Redesigning an antibody Fv against a CheY-like receiver domain

The target is a CheY chemotaxis protein or CheY-like receiver domain from Primorskyibacter: MKKIIVVDDDATTRYMMSELLDTMGYECECVANGMACIALLRTYPENYSMVLMDIHMPGVTGLDTVSYIRTLEEDPPRSIPIVAITADSNFHARRTVQHYGLNDVLPKPVDMAQLSTTLKTYLGKAA

The starting Fv is: VH: EVKLVESGGGLVQPGGSLSLSCAASGFTFDEYDMTWVRQPPGKALEWLALIKTEEKGYTTEYSASVKGRFTISRDNSQSILYLQMNALRAEDSATYYCTRDVLSLGALDYWGQGTTLTVSS VL: DIQMTQSPASLSVSVGETVTITCRATKNVKNYVAWYQQKQGRSPQLLVYAASNLADGVPSRFSGSGSGTQFSLRINSLQSEDFGNYYCQHGYDYPLTFGGGTKLEIK

This is the structural model for those sequences.
Amino acid sequence: MKKIIVVDDDATTRYMMSELLDTMGYECECVANGMACIALLRTYPENYSMVLMDIHMPGVTGLDTVSYIRTLEEDPPRSIPIVAITADSNFHARRTVQHYGLNDVLPKPVDMAQLSTTLKTYLGKAA
Amino acid sequence: EVKLVESGGGLVQPGGSLSLSCAASGFTFDEYDMTWVRQPPGKALEWLALIKTEEKGYTTEYSASVKGRFTISRDNSQSILYLQMNALRAEDSATYYCTRDVLSLGALDYWGQGTTLTVSS
Amino acid sequence: DIQMTQSPASLSVSVGETVTITCRATKNVKNYVAWYQQKQGRSPQLLVYAASNLADGVPSRFSGSGSGTQFSLRINSLQSEDFGNYYCQHGYDYPLTFGGGTKLEIK
Repeated sequence: MKKIIVVDDDATTRYMMSELLDTMGYECECVANGMACIALLRTYPENYSMVLMDIHMPGVTGLDTVSYIRTLEEDPPRSIPIVAITADSNFHARRTVQHYGLNDVLPKPVDMAQLSTTLKTYLGKAA
Repeated sequence: EVKLVESGGGLVQPGGSLSLSCAASGFTFDEYDMTWVRQPPGKALEWLALIKTEEKGYTTEYSASVKGRFTISRDNSQSILYLQMNALRAEDSATYYCTRDVLSLGALDYWGQGTTLTVSS
Repeated sequence: DIQMTQSPASLSVSVGETVTITCRATKNVKNYVAWYQQKQGRSPQLLVYAASNLADGVPSRFSGSGSGTQFSLRINSLQSEDFGNYYCQHGYDYPLTFGGGTKLEIK
């Protein structure tokens, strides 16, 4: 059973996302920044199923973190599903998602129905 | 000012090959994705192919109508976009436009004047 | 692939009239629709991007609207220089597809 990594620098948002995911039956590990996310993926490359990433974080941005993950020599975790969470409408086109190495984008504020649909798309129910 | 000038059009027999070029000026060419679009006489526009920047590894996208037959490429040092067209068919007869793709706009903001390809026996 | 269905195919109208051209996408493309004007014998020119933003130099009598799957281009107080063909296009996903076009003829 693989966990979802939640990356957000805001503790309230991390808690909210953890509660939403738990309600939907998913386990998550929440981290405050991209460096911590990278450390989890490099140390435990097979323990995680997906990354939910706030791309507007101070320091190393979410986009920089995505770029680093996508350039890793090992897969897993190079191809791990990464979904950005952002209020920035410029990330809504599928071409923009592809451009940055993302799999999808969820707008803020996070809608439970949209989140559920996205999780099913990338995690699927085990066949 | 942004300027795109296509060249290389002409008359070709079915099954033949032709290479188009597009000279770009007035902007930093290597910072933009570039696209080819065609328009058969009296018909609608058809997007054909896109090539990304060097930073994105020159990755490409193709419409199904030309995939496997056409190859988009670029020379950033000369600011030239290319389209190599092989296995040409009558339905490839069109005016071919070089365009600049602006991802953040979701649009093709500058177009050349076009070069005309006629495929006939 | 996402298809763009554009209507009407042609219009014949007088200078000073208002026209509306519509475009429907087969999937949700958010606001990633552009409109182009092509005068006879010329290349297309961008009019509107992101559904509603006018490109530089486009007169304010042009306006775009819509989101999701339904989009419109409106030309208020039509001028003689507005005749030609108009195309919508989505920029949401590959391949980028165009509508079938609208031929605007001025009486």

HC and LC mark the binder's heavy and light chains, and unprefixed residues belong to the target. Numbering is sequential along each chain. All structures and outcomes here are computed predictions, unverified by experiment.

The site spans a loop carrying S89, N90, H92 and A93 and a helix carrying R94, R95, T96, Q98 and H99, with D104, V105, P107 and Q114 nearby. At the start, LC Y32 lies against the loop, while both CDR3 loops and HC K56 meet the helix.

Problem: Does the HC Y58D, LC Y32E design bind better or worse than the starting Fv?

Solution: Worse; predicted binding drops, so the start remains the running best. LC Y32 hydrogen-bonds to the backbone of S89 and N90 and rests against H92 and A93, whereas HC Y58 has no lasting contact. The new design cannot be placed reliably, so the cause is unclear, and neither mutation can be blamed alone.

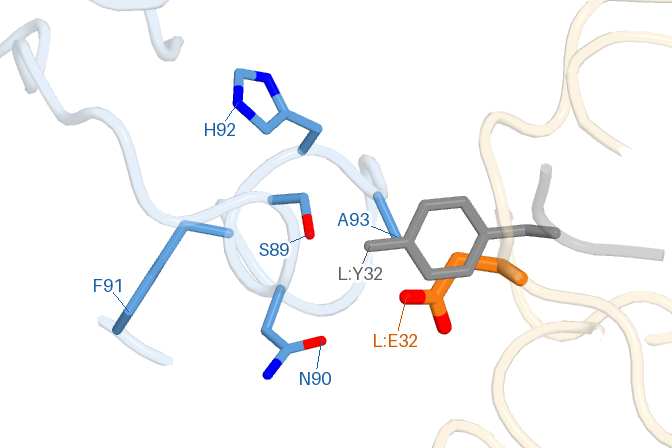
LC Y32E is shown with the old side chain gray, the new one orange and target residues S89 through A93 blue. Each close-up shows one of several predicted models, with close polar atoms joined by dashes; the description keeps to bonds found in a majority of the models.

Problem: Is the combination of HC K52A, HC S104Y, LC Y92E and LC L96G an improvement or a regression?

Solution: A large predicted regression, and it is discarded. The two HC residues only graze the target. LC Y92, however, lies against A93 and R94 and pairs its backbone with those of R94 and R95, while LC L96 supports R95. No dependable pose emerges, but stripping both bulky side chains plausibly undermines the seat that CDR-L3 gives the helix.

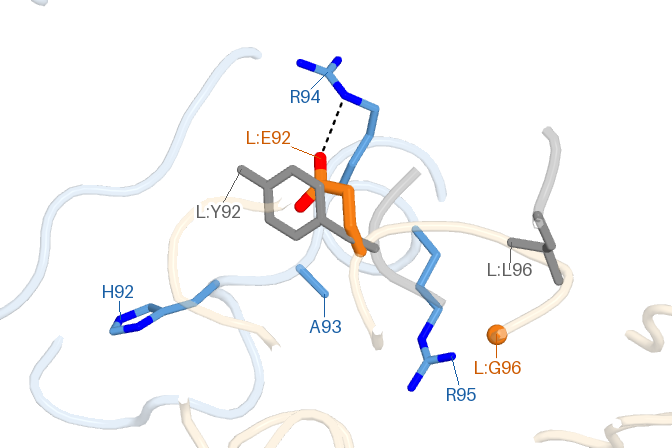
LC Y92E and LC L96G are shown beside H92, A93, R94 and R95.

Problem: In which direction do LC Y32E and LC G91S push binding?

Solution: Upward, by prediction, making this the running best. LC E32 touches A93 but gives up the tyrosine's hydrogen bonds, and LC S91 keeps glycine's backbone bond to R95. Elsewhere, HC K52 gains a hydrogen bond to H99 and LC Y94 leaves Q98. These contacts do not clearly explain the gain, though serine, being less flexible than glycine, may steady the loop.

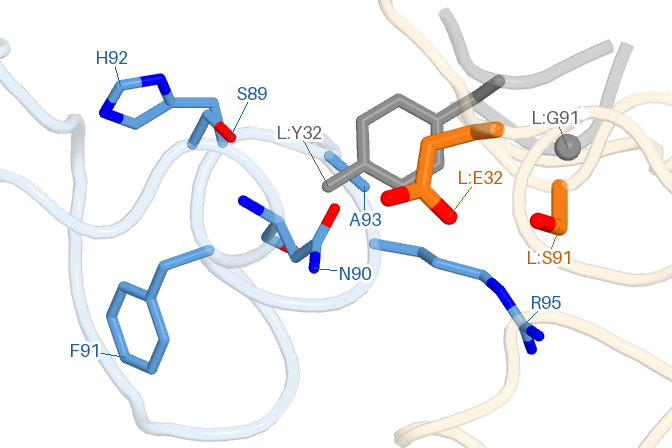
LC Y32E and LC G91S appear with S89 through A93 and R95.

Problem: If built, would a design with HC D101S and LC D93N beat the running best?

Solution: Probably not; it is expected to fall far short and is dropped. In the running best, HC D101 forms a salt bridge with R95, as LC D93 does with R94. Serine and asparagine can hydrogen-bond but cannot offset an arginine's charge. Losing one or both bridges may be responsible, although the new arrangement is uncertain.

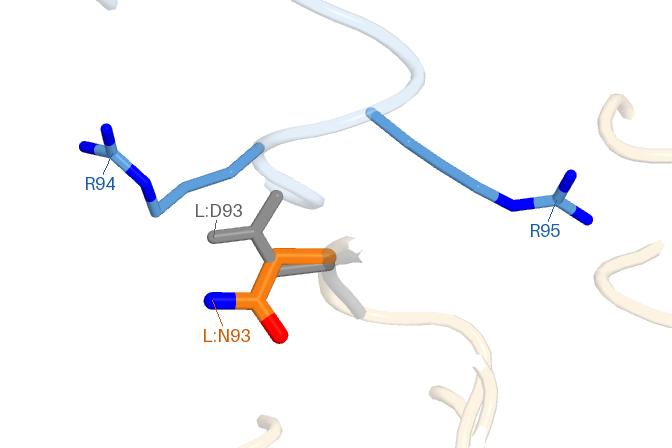
LC D93N is laid onto the earlier pose beside R94 and R95.

Problem: Do HC D33S, HC L50V and HC A107V hurt binding?

Solution: Yes, modelled binding suffers badly, and none is kept. HC D33 only brushes H99, and HC L50 and HC A107 sit at the fringe of R95. With no trustworthy pose, such faint contacts leave the large loss unexplained. These residues may help shape the space around R95 or support neighboring loops.

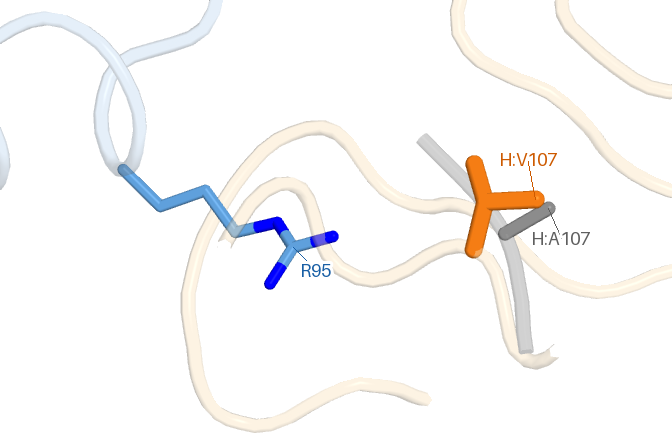
HC A107V is overlaid on the earlier pose near R95.

Problem: Suppose HC K52Y, LC S91W and LC Y92D are introduced. What happens to binding?

Solution: It is predicted to weaken sharply, so the running best stands. Beforehand, HC K52 hydrogen-bonds to H99, LC S91 to R95, and LC Y92 to the backbone of R94 and R95. The new complex is unresolved. Backbone bonds need a close approach, which tryptophan could obstruct, and aspartate is unlikely to reproduce the tyrosine's broad contact with A93 and R94.

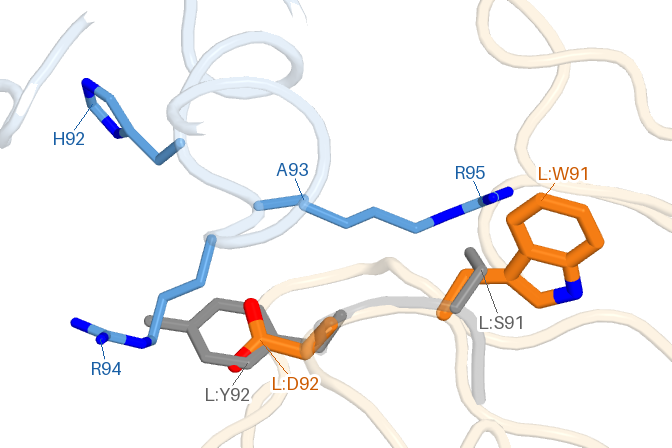
LC Y92D and LC S91W are placed on the earlier pose beside H92 through R95.

Problem: Does the HC D101Y, HC L103R design bind better or worse than the running best?

Solution: Far worse in the prediction, and it is set aside. HC D101 pairs with the charge of R95, and HC L103 nestles against R95, T96 and H99. No convincing pose forms, but removing an acid while adding a positive charge near R95 could turn attraction into repulsion.

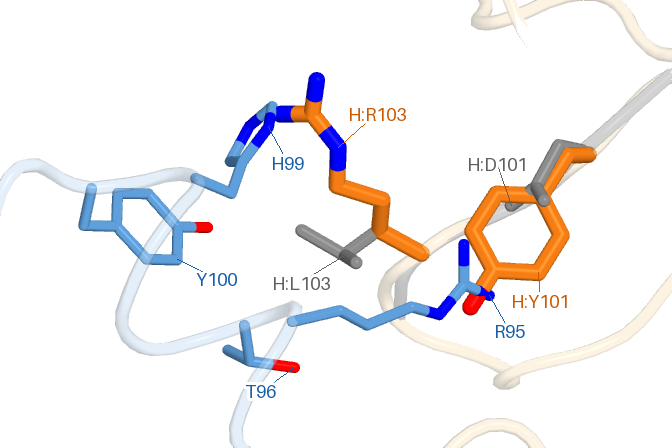
HC L103R and HC D101Y are laid onto the earlier pose with R95, T96, H99 and Y100.

Problem: Is combining HC Y58D, LC K30N and LC S91D an improvement or a regression?

Solution: A predicted improvement, and all three carry forward. Where LC K30 merely leans on H92, LC N30 also touches P107 and hydrogen-bonds to Q114 and the H92 backbone, a role suited to an amide that both donates and accepts. LC D91 retains the backbone bond to R95 and adds a salt bridge. HC D58 has no stable contact, and the bonds from HC K52 to H99 and HC E61 to Q98 disappear. The LC gains seem the likeliest cause, though neither is isolated.

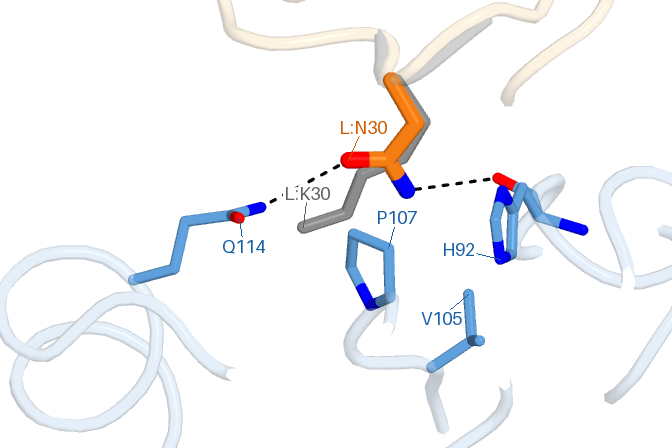
LC K30N appears with H92, V105, P107 and Q114, the old binder laid onto the new pose.

Problem: Which way do HC K56N, LC E32K and LC D91T move binding?

Solution: Steeply downward, as computed, and they are rejected. HC K56 lies along H99 and bonds to its backbone, which a shorter asparagine may not reach. The LC mutations remove an acid paired with R95 and put a lysine where LC E32 meets H92 and A93. Extra positive charge may suit this basic patch poorly, but no reliable pose confirms it.

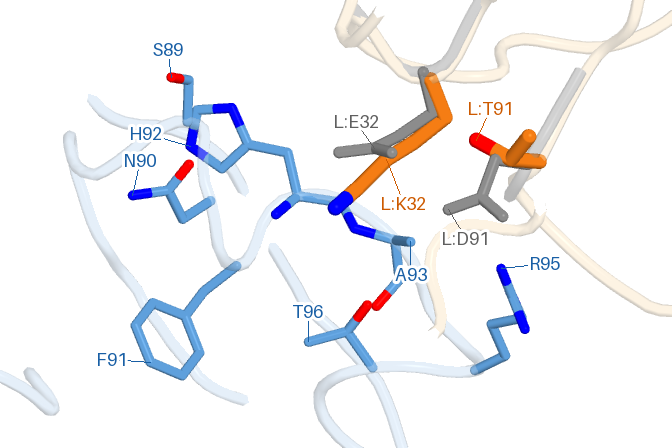
LC E32K and LC D91T are overlaid on the earlier pose near H92, A93, R95 and T96.

Problem: Would a design with HC E54K and LC D91S outdo the running best?

Solution: Probably not; it is predicted to fall short and is not kept. HC position 54 makes no steady contact as either glutamate or lysine. LC S91 preserves the backbone bond to R95 but loses the salt bridge, with nothing in its place. That uncompensated loss, the HC charge reversal, or both could account for the decline.

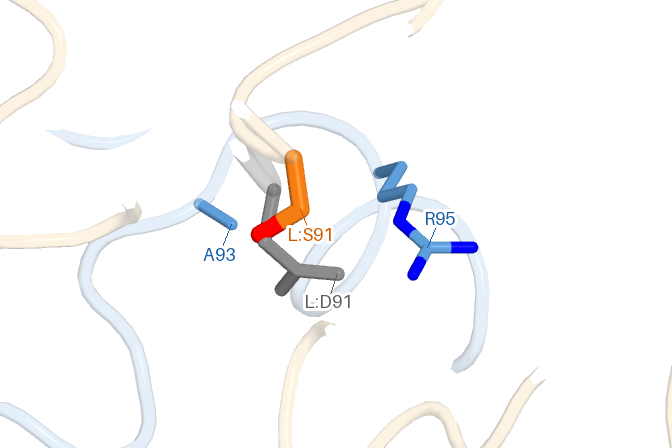
LC D91S is shown beside A93 and R95.

Problem: Do HC K56R and LC L96P harm binding?

Solution: Yes, predicted binding suffers greatly, and both are discarded. In the running best, HC K56 reaches the backbone of H99 and LC L96 rests against R95. Arginine keeps the charge but has a broader tip, while proline constrains the backbone and could distort CDR-L3. Without a credible pose, either remains a possible cause.

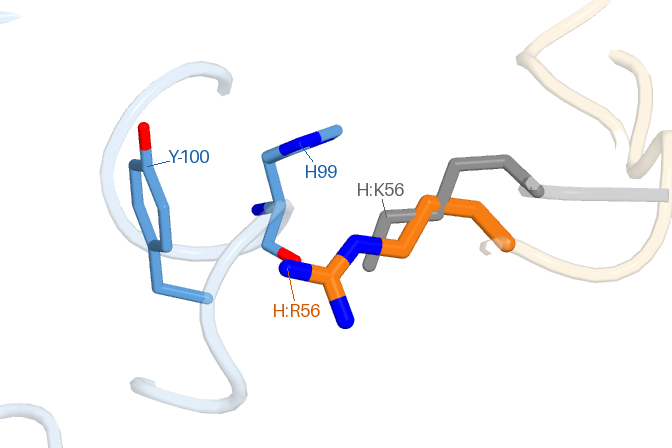
HC K56R is shown with H99 and Y100.

Problem: Suppose the binder receives HC V102D, HC S104K, LC V29I and LC D91S. What happens to binding?

Solution: It is predicted to improve, and this becomes the running best. LC S91 again loses the salt bridge, but this time adds a hydrogen bond to R95 alongside its backbone bond. HC S104K gives up a faint touch on N90, and HC D102, HC K104 and LC I29 make no persistent contact, so the interface does not explain the gain. An indirect effect on loop shape is possible.

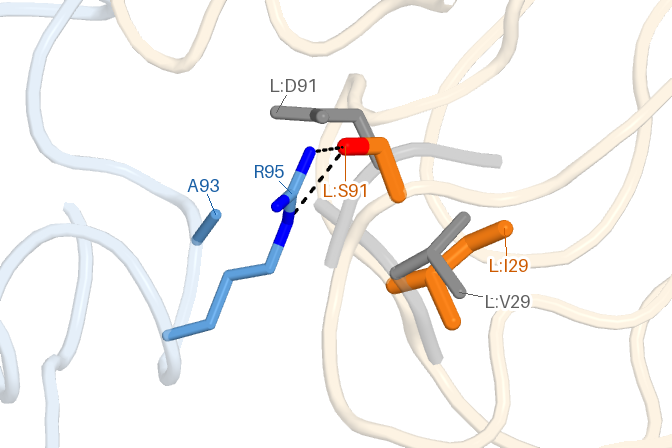
LC D91S and LC V29I appear with A93 and R95.

Problem: Does a design with HC L50W, HC L103E and LC L96I bind better or worse than the running best?

Solution: Far worse by prediction, and it is dropped. HC W50 presses on R95, which the leucine only skims, but LC I96 nearly loses touch with that arginine. HC E103 keeps none of its predecessor's contacts with R95, T96 and H99. The bond from HC K56 to H99 and the added bond from LC S91 to R95 also vanish. This suggests that HC position 103 needs nonpolar bulk more than a complementary charge, though the other mutations may contribute.

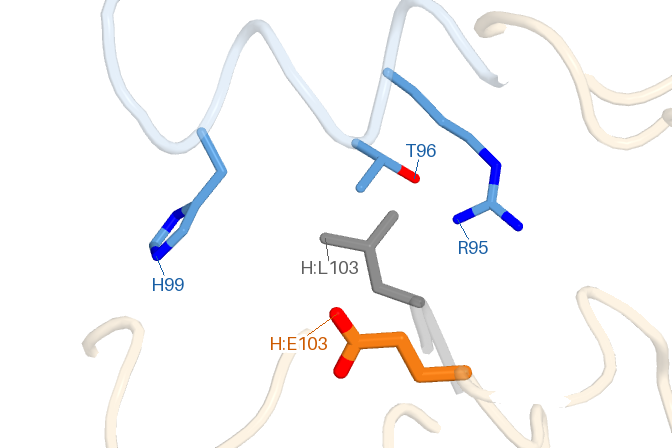
HC L103E is shown beside R95, T96 and H99.

Problem: Is the HC D101Y, LC S91N, LC D93I design an improvement or a regression?

Solution: A severe computed regression, leaving the running best unchanged. The mutations remove the acids that pair with R95 and R94 and replace the serine that bonds to R95. The resulting pose is uncertain. Every design lacking HC D101 fares badly, which points to its salt bridge, although it is never mutated alone.

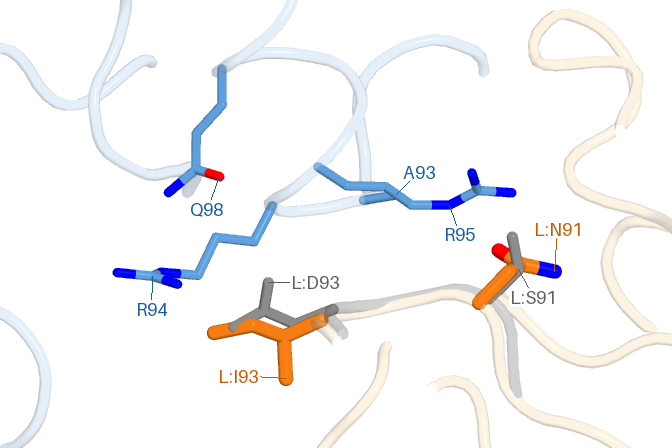
LC D93I and LC S91N are laid onto the earlier pose with A93, R94, R95 and Q98.

Problem: In which direction do LC E32T and LC D93Y push binding?

Solution: Upward in the model, and both are kept. LC T32 sits against H92 and A93 just as the glutamate does. LC Y93 gives up the salt bridge with R94 but lies against both R94 and R95, while LC S91 retains only its backbone bond. An aromatic ring offers arginines a broad surface, which may repay the lost charge pair, though the two mutations cannot be separated.

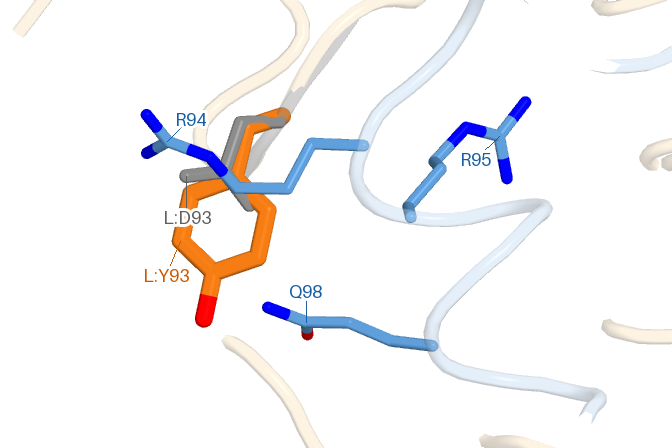
LC D93Y is shown with R94, R95 and Q98.

This design is the overall best, predicted to bind far better than the start and with a confidently modelled interface. It carries HC Y58D, HC V102D, HC S104K, LC V29I, LC K30N, LC Y32T, LC G91S and LC D93Y.

Its sequence is: VH: EVKLVESGGGLVQPGGSLSLSCAASGFTFDEYDMTWVRQPPGKALEWLALIKTEEKGDTTEYSASVKGRFTISRDNSQSILYLQMNALRAEDSATYYCTRDDLKLGALDYWGQGTTLTVSS VL: DIQMTQSPASLSVSVGETVTITCRATKNINNTVAWYQQKQGRSPQLLVYAASNLADGVPSRFSGSGSGTQFSLRINSLQSEDFGNYYCQHSYYYPLTFGGGTKLEIK

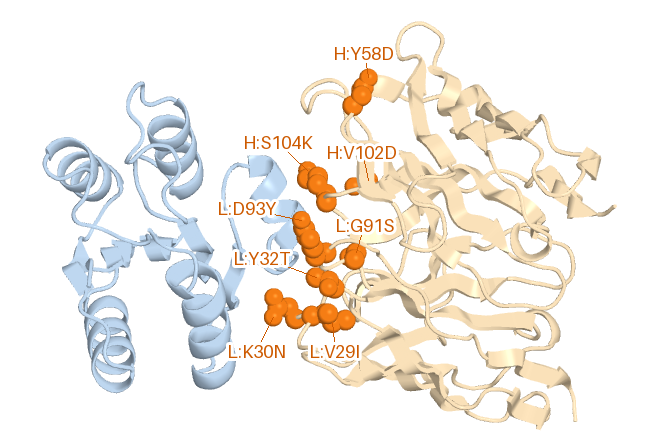
The whole final complex is shown with the target pale blue, the binder pale orange and side chains that differ from the start as orange spheres.

The predictions favor a binder built around R95, with an acid at HC 101, leucines at HC 103 and LC 96, and tyrosines at LC 92, LC 93 and LC 94 against the pair of arginines. LC Y92 also bonds to their backbone and to D104. They favor a small residue at LC 91 that keeps its backbone bond to R95, a lysine at HC 56 reaching H99, and an amide at LC 30 linking H92 to Q114. Because the mutations come in groups, the warnings are inferences: avoid removing HC D101, placing either charge at HC 103, or putting an acid at LC 92, tryptophan at LC 91, lysine at LC 32, or glycine or proline at LC 96.